A glutamate sat midway along an exposed strand of the target, offering a negative charge beside backbone groups that could pair with another strand. Next to it, a helix presented small side chains flanked by charged ones. The protein was ribosome maturation factor RimP from a Marinimicrobia bacterium, and its partner was a 63-residue minibinder. All structures and binding outcomes here came from computation, and none was measured.

Target: MDRINNIIAEIMPKDLVLIDLEQDKSSIRIIVDSVKSVDLDTTAYIAKKIRNSESLNKYLPEDFQLEVSSPGIDSPLTHPFQYKKNIGRQLKIKESSTSNKIKAKLTQVIEDGIVVIDNKGKTIKFKFDEIESATIITVF

Starting binder: MKRYRVRINWKKGSKNWEWIIYLIYDNGELVEIARFDKDPEDLSDEELKEAIKEFKEKYLKRR

Computed backbone of the complex, before any changes:
């Protein structure tokens, strides 16, 4: 696991972050994300680079299955840059200490947290450790 | 809102060379993006980019 994780992390371009890696005997599934949109071209390109990795192929069967994806739309935000790319979006935030859920617009990402504004115009600051989960609210 | 999930299937040493790239929808449905009869290392970045471009033109026109 650590060797494969390190190899894949070295393959990532500067602006692409390995969010999650799951490996079993014959398959690798990874989730990647970026400050910019992760489009189909980027996803396929990364899959090709990983499949071509000589270092990786030493540790895996020749016919291993590879999946590369970006996070799903309802996936929680787990990195500061993921918040940054979604400034201006409505979030559903679950607080760690109270388990209360609030809906608020993300206005700013700061060093140790985020700043949001609720529907009454109240500015609320959350440290990242005060957030149990945050997901984007889809508006149709 | 869109998630892109890509799977590569490649079987070396089988009767048939199958180097197939799939797009996987959230419901689990697979759609073939491209198919090649070569090792991934022999596939150029330009060939992959062109195949994806053709897929997107076909896919976007339907959607």
């Amino acid at each position: 696991m650590d060797r494969i994780n390190n190899i894949i992390a070295e393959i990532m371009p500067k602006d692409l972050v390995l969010i999650d890696l799951e490996q079993d005997k014959s398959s690798i599934r990874i989730i990647v994300d970026s400050v910019k949109s992760v489009d189909l071209d980027t996803t396929a390109y990364i899959a090709k680079k990983i499949r071509n990795s000589e270092s990786l192929n030493k540790y895996l069967p020749e016919d291993f299955q590879l999946e590369v994806s970006s996070p799903g739309i309802d996936s929680p935000l787990t990195h500061p840059f993921q918040y940054k790319k979604n400034i201006g979006r409505q979030l559903k935030i679950k607080e760690s200490s109270t388990s209360n859920k609030i809906k608020a617009k993300l206005t700013q990402v700061i060093e140790d947290g985020i700043v949001v504004i609720d529907n009454k115009g109240k500015t609320i600051k959350f440290k990242f450790d005060e957030i149990e989960s945050a997901t984007i609210i889809t508006v149709f | 809102m869109k998630r892109y999930r890509v799977r590569i299937n490649w079987k070396k040493g089988s009767k048939n060379w199958e180097w197939i790239i799939y797009l996987i929808y959230d419901n689990g449905e697979l759609v073939e993006i491209a198919r090649f009869d070569k090792d991934p290392e022999d596939l150029s970045d330009e060939e992959l980019k062109e195949a994806i471009k053709e897929f997107k033109e076909k896919y976007l026109k339907r959607r």

The binder's first strand paired with the target's backbone at Leu66, Val68 and Ser70, while its helix lay against the target's helix. Each round changed the running best, initially this starting binder.

Round 1 introduced R5V, R7M and K12R, and computed binding fell sharply. The binder's Arg5 and Arg7, on the first strand, had both formed salt bridges with the target's Glu67. Valine and methionine cannot supply that charge, a plausible cause, although no reliable pose emerged to show it.

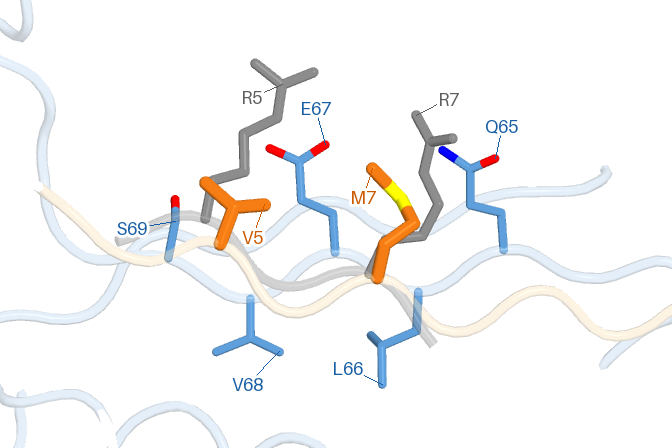
R7M and R5V near the target's Gln65 to Ser69, with old side chains gray, new ones orange and target residues blue. The close-ups each come from a single predicted structure, whose polar contacts are dashed; the text counts only contacts that most of the models share.

Round 2 combined Y4F and K12A and was predicted to bind much more weakly. The binder's Tyr4 had rested on the target's Asp39 and Leu40, while its loop residue Lys12 had only grazed the target's Glu62. The variant could not be placed confidently, leaving the cost of removing the tyrosine hydroxyl uncertain.

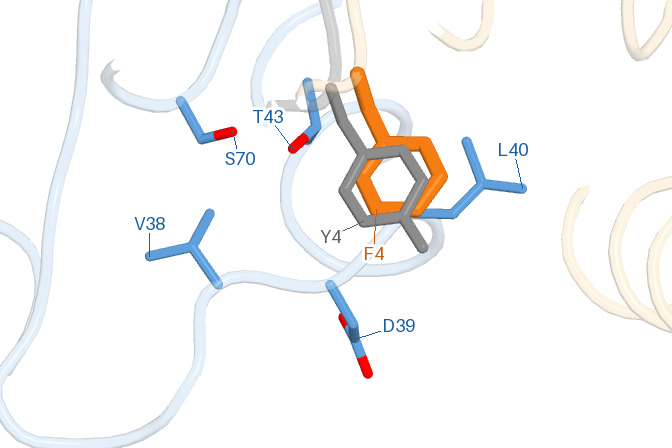
Y4F beside the target's Asp39, Leu40 and Ser70.

With R3E, V6T and R7Y in round 3, the modelled interaction got weaker. No dependable pose was found, but the changes reversed a charge beside the target's Pro71, made the side chain against its Thr43 more polar, and removed one partner of its Glu67. Any might have contributed.

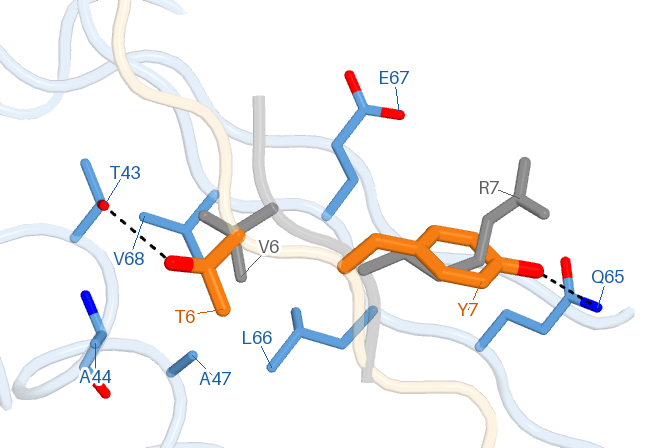
V6T and R7Y near the target's Thr43, Ala47 and Glu67.

In round 4, M1S and K2R raised computed binding. At the binder's N-terminus, serine touched the target's Ile73 as methionine had, and position 2 made no lasting contact before or after. The contacts did not explain the gain. Both changes entered the running best.

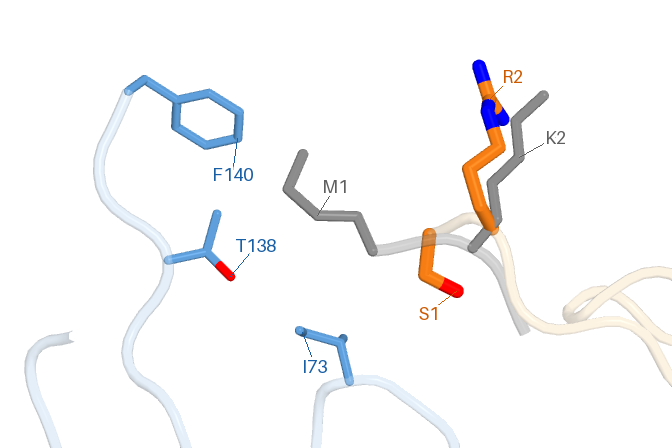
M1S and K2R near the target's Ile73 and Phe140.

Round 5 brought W10Y, L43I and K49G, which were predicted to stabilize the complex greatly. The binder's Trp10 had leaned on the target's Arg51, whereas the smaller tyrosine met its Asp63. Loop position 43 still held the target's Lys48, and helix position 49 remained peripheral. The binder's Val6 gained the target's Ala44 and Ala47, although a backbone hydrogen bond to its Ser70 was lost. Closer seating against the helix may have helped. All three changes were carried forward, with none individually credited.

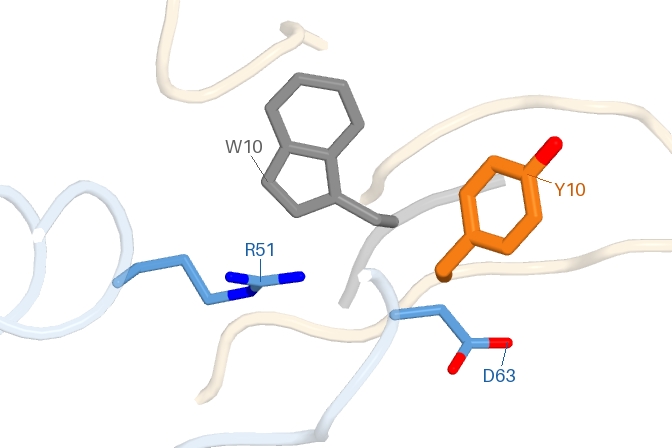
W10Y with the target's Arg51 and Asp63.

Round 6 tried Y4F, D26E and K56G, and the modelled interaction became far weaker. Phenylalanine kept the tyrosine's contacts, and binder position 26 still only brushed the target's Ile73. Glycine, however, erased the salt bridge from the binder's helical Lys56 to the target's Asp41. That loss could have mattered, but Y4F had now appeared in two weakened variants.

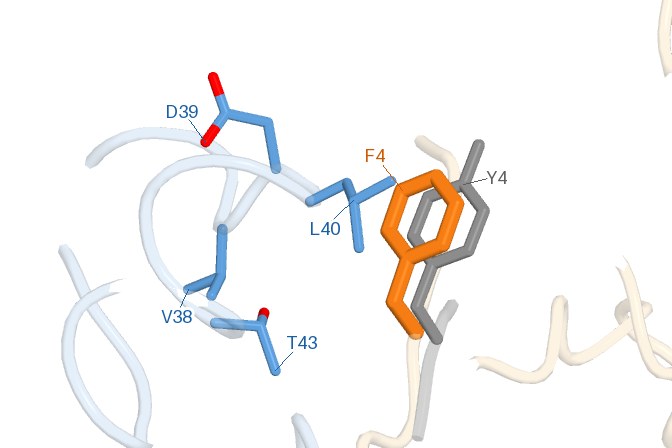
Y4F beside the target's Val38, Asp39, Leu40 and Thr43.

After R5Y, E41D and L48V in round 7, computed binding dropped steeply. Tyrosine could not replace the binder's Arg5 as a charge partner for the target's Glu67. Valine was shorter and less suited to a helix than the binder's Leu48, which had reached the target's Ala44, Tyr45 and Lys48. Without a trustworthy pose, both explanations remained tentative.

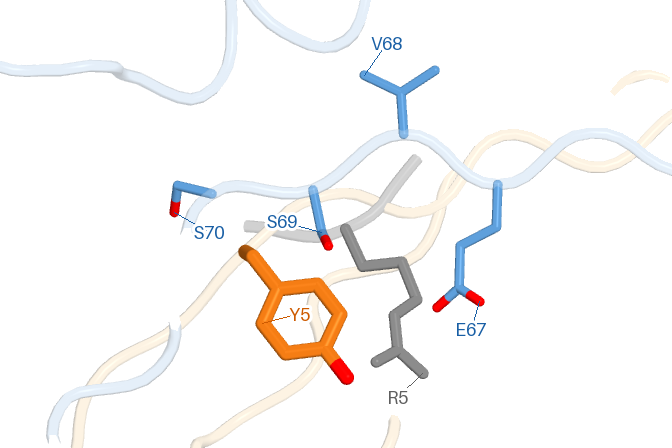
R5Y alongside the target's Glu67 to Ser70.

Round 8, with R3E, W17Y and N27D, was predicted to destabilize the complex severely. Glutamate traded a hydrogen bond to the target's Pro71 backbone for one to its Ile73. On the second strand, tyrosine lost the tryptophan's contacts with the target's Arg51 and Asp63, and binder position 27 left the target's Phe140. The binder's Arg5 also lost its salt bridge, suggesting a disturbance beyond the changed positions.

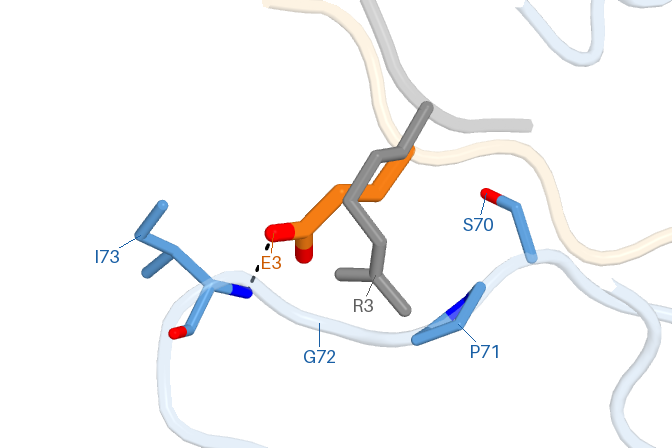
R3E near the target's Ser70 to Ile73.

The round 9 variant, carrying R3W, R5K and D45E, was predicted to bind far more weakly. Tryptophan retained the hydrogen bond to the target's Pro71, and lysine retained the bridge to its Glu67. At the start of the binder's helix, glutamate lost the aspartate's salt bridge to the target's Lys48 and backbone hydrogen bond to its Tyr45. The same charge on a longer side chain apparently fitted less well.

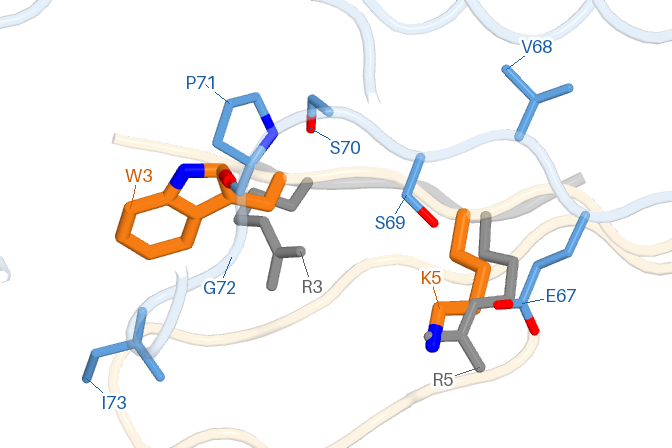
R3W and R5K along the target's Glu67 to Ile73.

R3S, V6M and W17I followed in round 10, and computed binding went down by a wide margin. Serine hydrogen-bonded to the target's backbone at Ser70 and Pro71. Methionine kept the strand pairing but lost the target's Ala47, and isoleucine lost both of the tryptophan's partners. As in round 8, a smaller residue at binder position 17 seemed unable to reach the target.

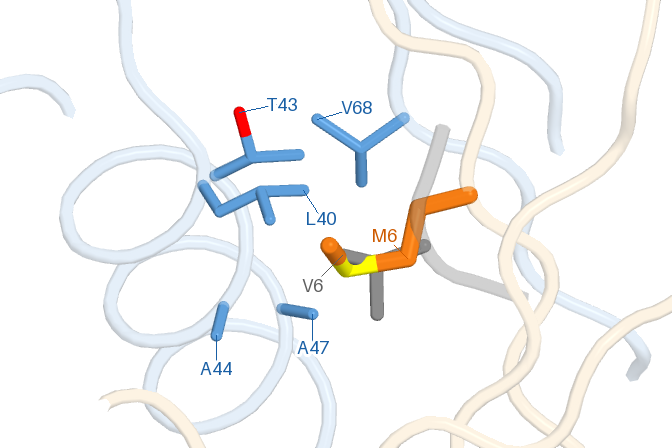
V6M among the target's Thr43, Ala44, Ala47 and Val68.

Round 11 made R3P, Y10L and I24T, greatly weakening the modelled interaction. Proline, which has no hydrogen-bond donor, gave up the arginine's hold on the target's Pro71 and Gly72, and threonine lost a marginal contact with its Ser69. Leucine left the target's Asp63 for Ala47 and Arg51 and paired with its Leu66 backbone, suggesting a slipped strand. The binder's Asp26 also approached the target's Asp74, a likely repulsion.

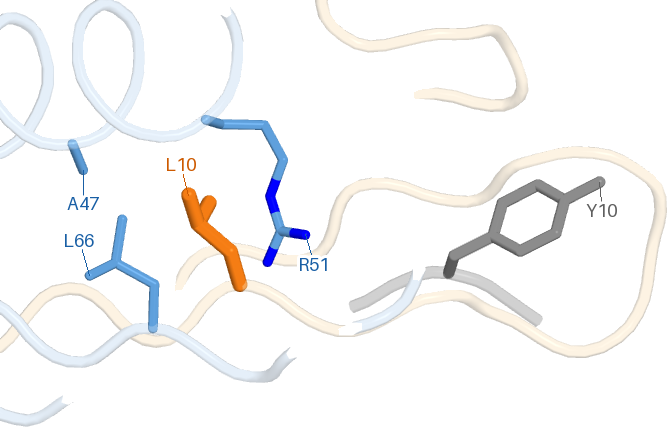
Y10L near the target's Ala47, Arg51 and Leu66, with the old binder laid onto the new pose.

In round 12, R7A, S44D and D45W sent computed binding far down. Binder position 44 had scarcely touched the target, but the other two changes removed charge partners of the target's Glu67 and Lys48. Losing both could explain the decline, though the pose was too uncertain to tell.

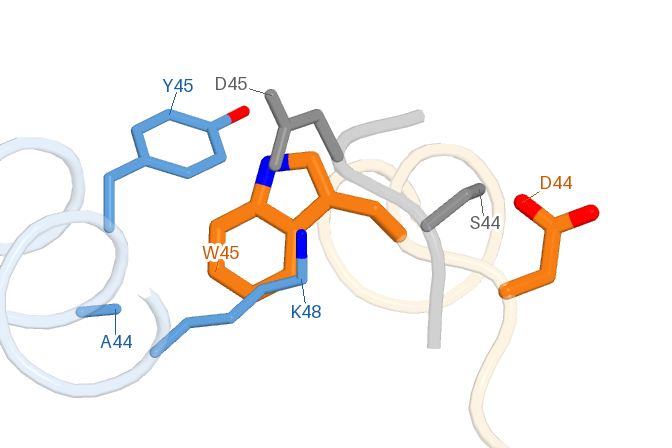
D45W and S44D near the target's Ala44, Tyr45 and Lys48, with the variant laid onto the earlier design's pose.

Round 13 tested R5I, N9R and L48I, which were predicted to destabilize the complex heavily. The binder's Asn9 had touched the target's Gln65. The other changes echoed round 7, removing a charge beside the target's Glu67 and placing a beta-branched residue against its helix. Again, no convincing pose was available to separate the effects.

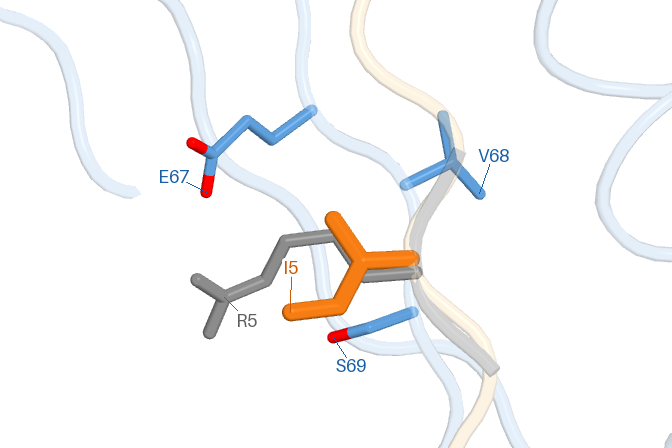
R5I beside the target's Glu67, Val68 and Ser69.

With V6W, E41D and F55Y in round 14, the modelled interaction was much weaker. Binder positions 41 and 55 had made little or no contact, whereas its Val6 had nestled against the target's Thr43, Ala44 and Ala47. Tryptophan was probably too bulky there, but no reliable pose confirmed a clash.

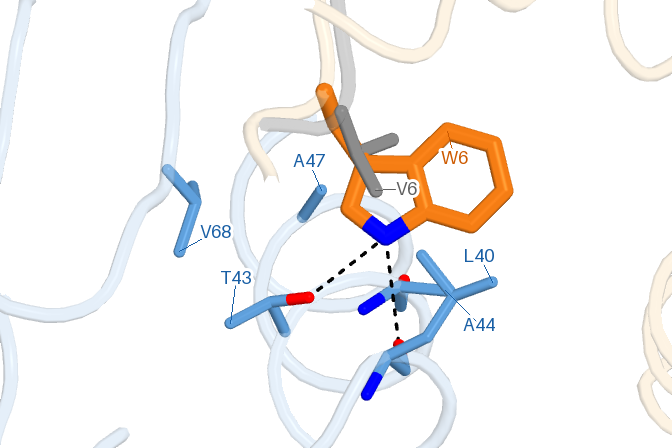
V6W facing the target's Thr43, Ala44, Ala47 and Val68.

Round 15 introduced R3Q, E41N and I43L, and the variant was predicted to bind more tightly. Glutamine hydrogen-bonded to the target's Ser70 backbone instead of Pro71. The new loop asparagine made a backbone hydrogen bond with the target's Asn52, which glutamate had only skimmed, and the restored leucine kept the bond to its Lys48. The binder's Tyr4 regained its pairing with the target's Ser70, though that had also happened in the weakened variants of rounds 9 and 10. All three changes joined the running best.

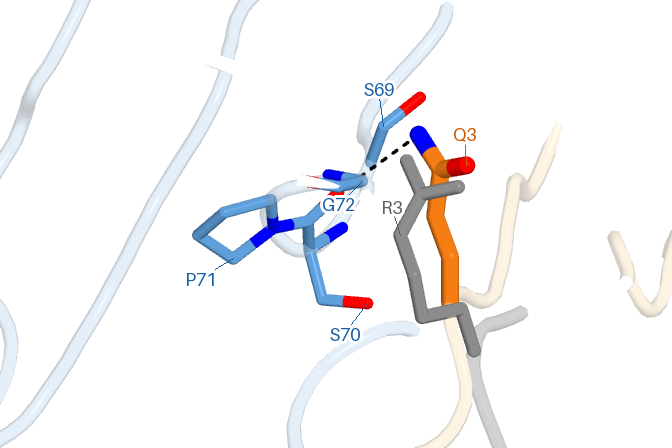
R3Q near the target's Ser69 to Gly72.

In round 16, I8M, L43V and I52L lowered computed binding. Methionine added packing against the target's Lys48 and Leu66, valine preserved the loop's hydrogen bond, and leucine added the target's Ala44. These contacts did not explain the decline, and a broader footprint was evidently no guarantee of a better fit.

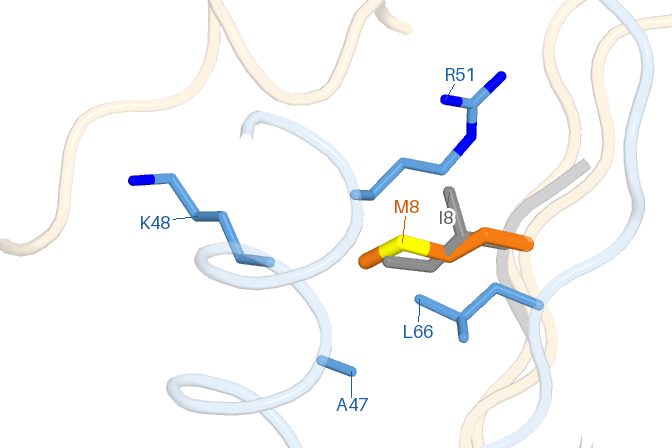
I8M among the target's Ala47, Lys48, Arg51 and Leu66.

The best design overall came from round 15 and differed from the start by M1S, K2R, R3Q, W10Y, E41N and K49G. It was predicted to bind far more tightly than the starting binder, with a confidently modelled interface.

Final binder: SRQYRVRINYKKGSKNWEWIIYLIYDNGELVEIARFDKDPNDLSDEELGEAIKEFKEKYLKRR

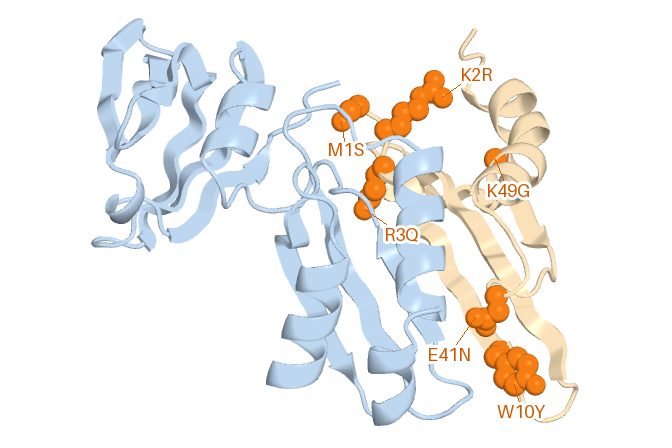
The whole final complex, with the target pale blue, the binder pale orange and side chains that differ from the start as orange spheres.

Although changes always came in groups, the predictions favored a consistent pattern. Binder positions 4, 6 and 8 paired with the target's backbone at Ser70, Val68 and Leu66, with tyrosine, compact valine and isoleucine facing its helix. Arginines at 5 and 7 flanked the target's Glu67. Around that strand, the favored binder had glutamine at 3, tyrosine at 10, tryptophan at 17 and asparagine at 41. On its helix, Leu48 and Ile52 supplied nonpolar packing, while Asp45 and Lys56 matched the target's Lys48 and Asp41. The predictions disfavored variants that removed these charges, lengthened Asp45, enlarged Val6, shrank Trp17, stripped the hydroxyl from Tyr4, or put proline or glutamate at position 3.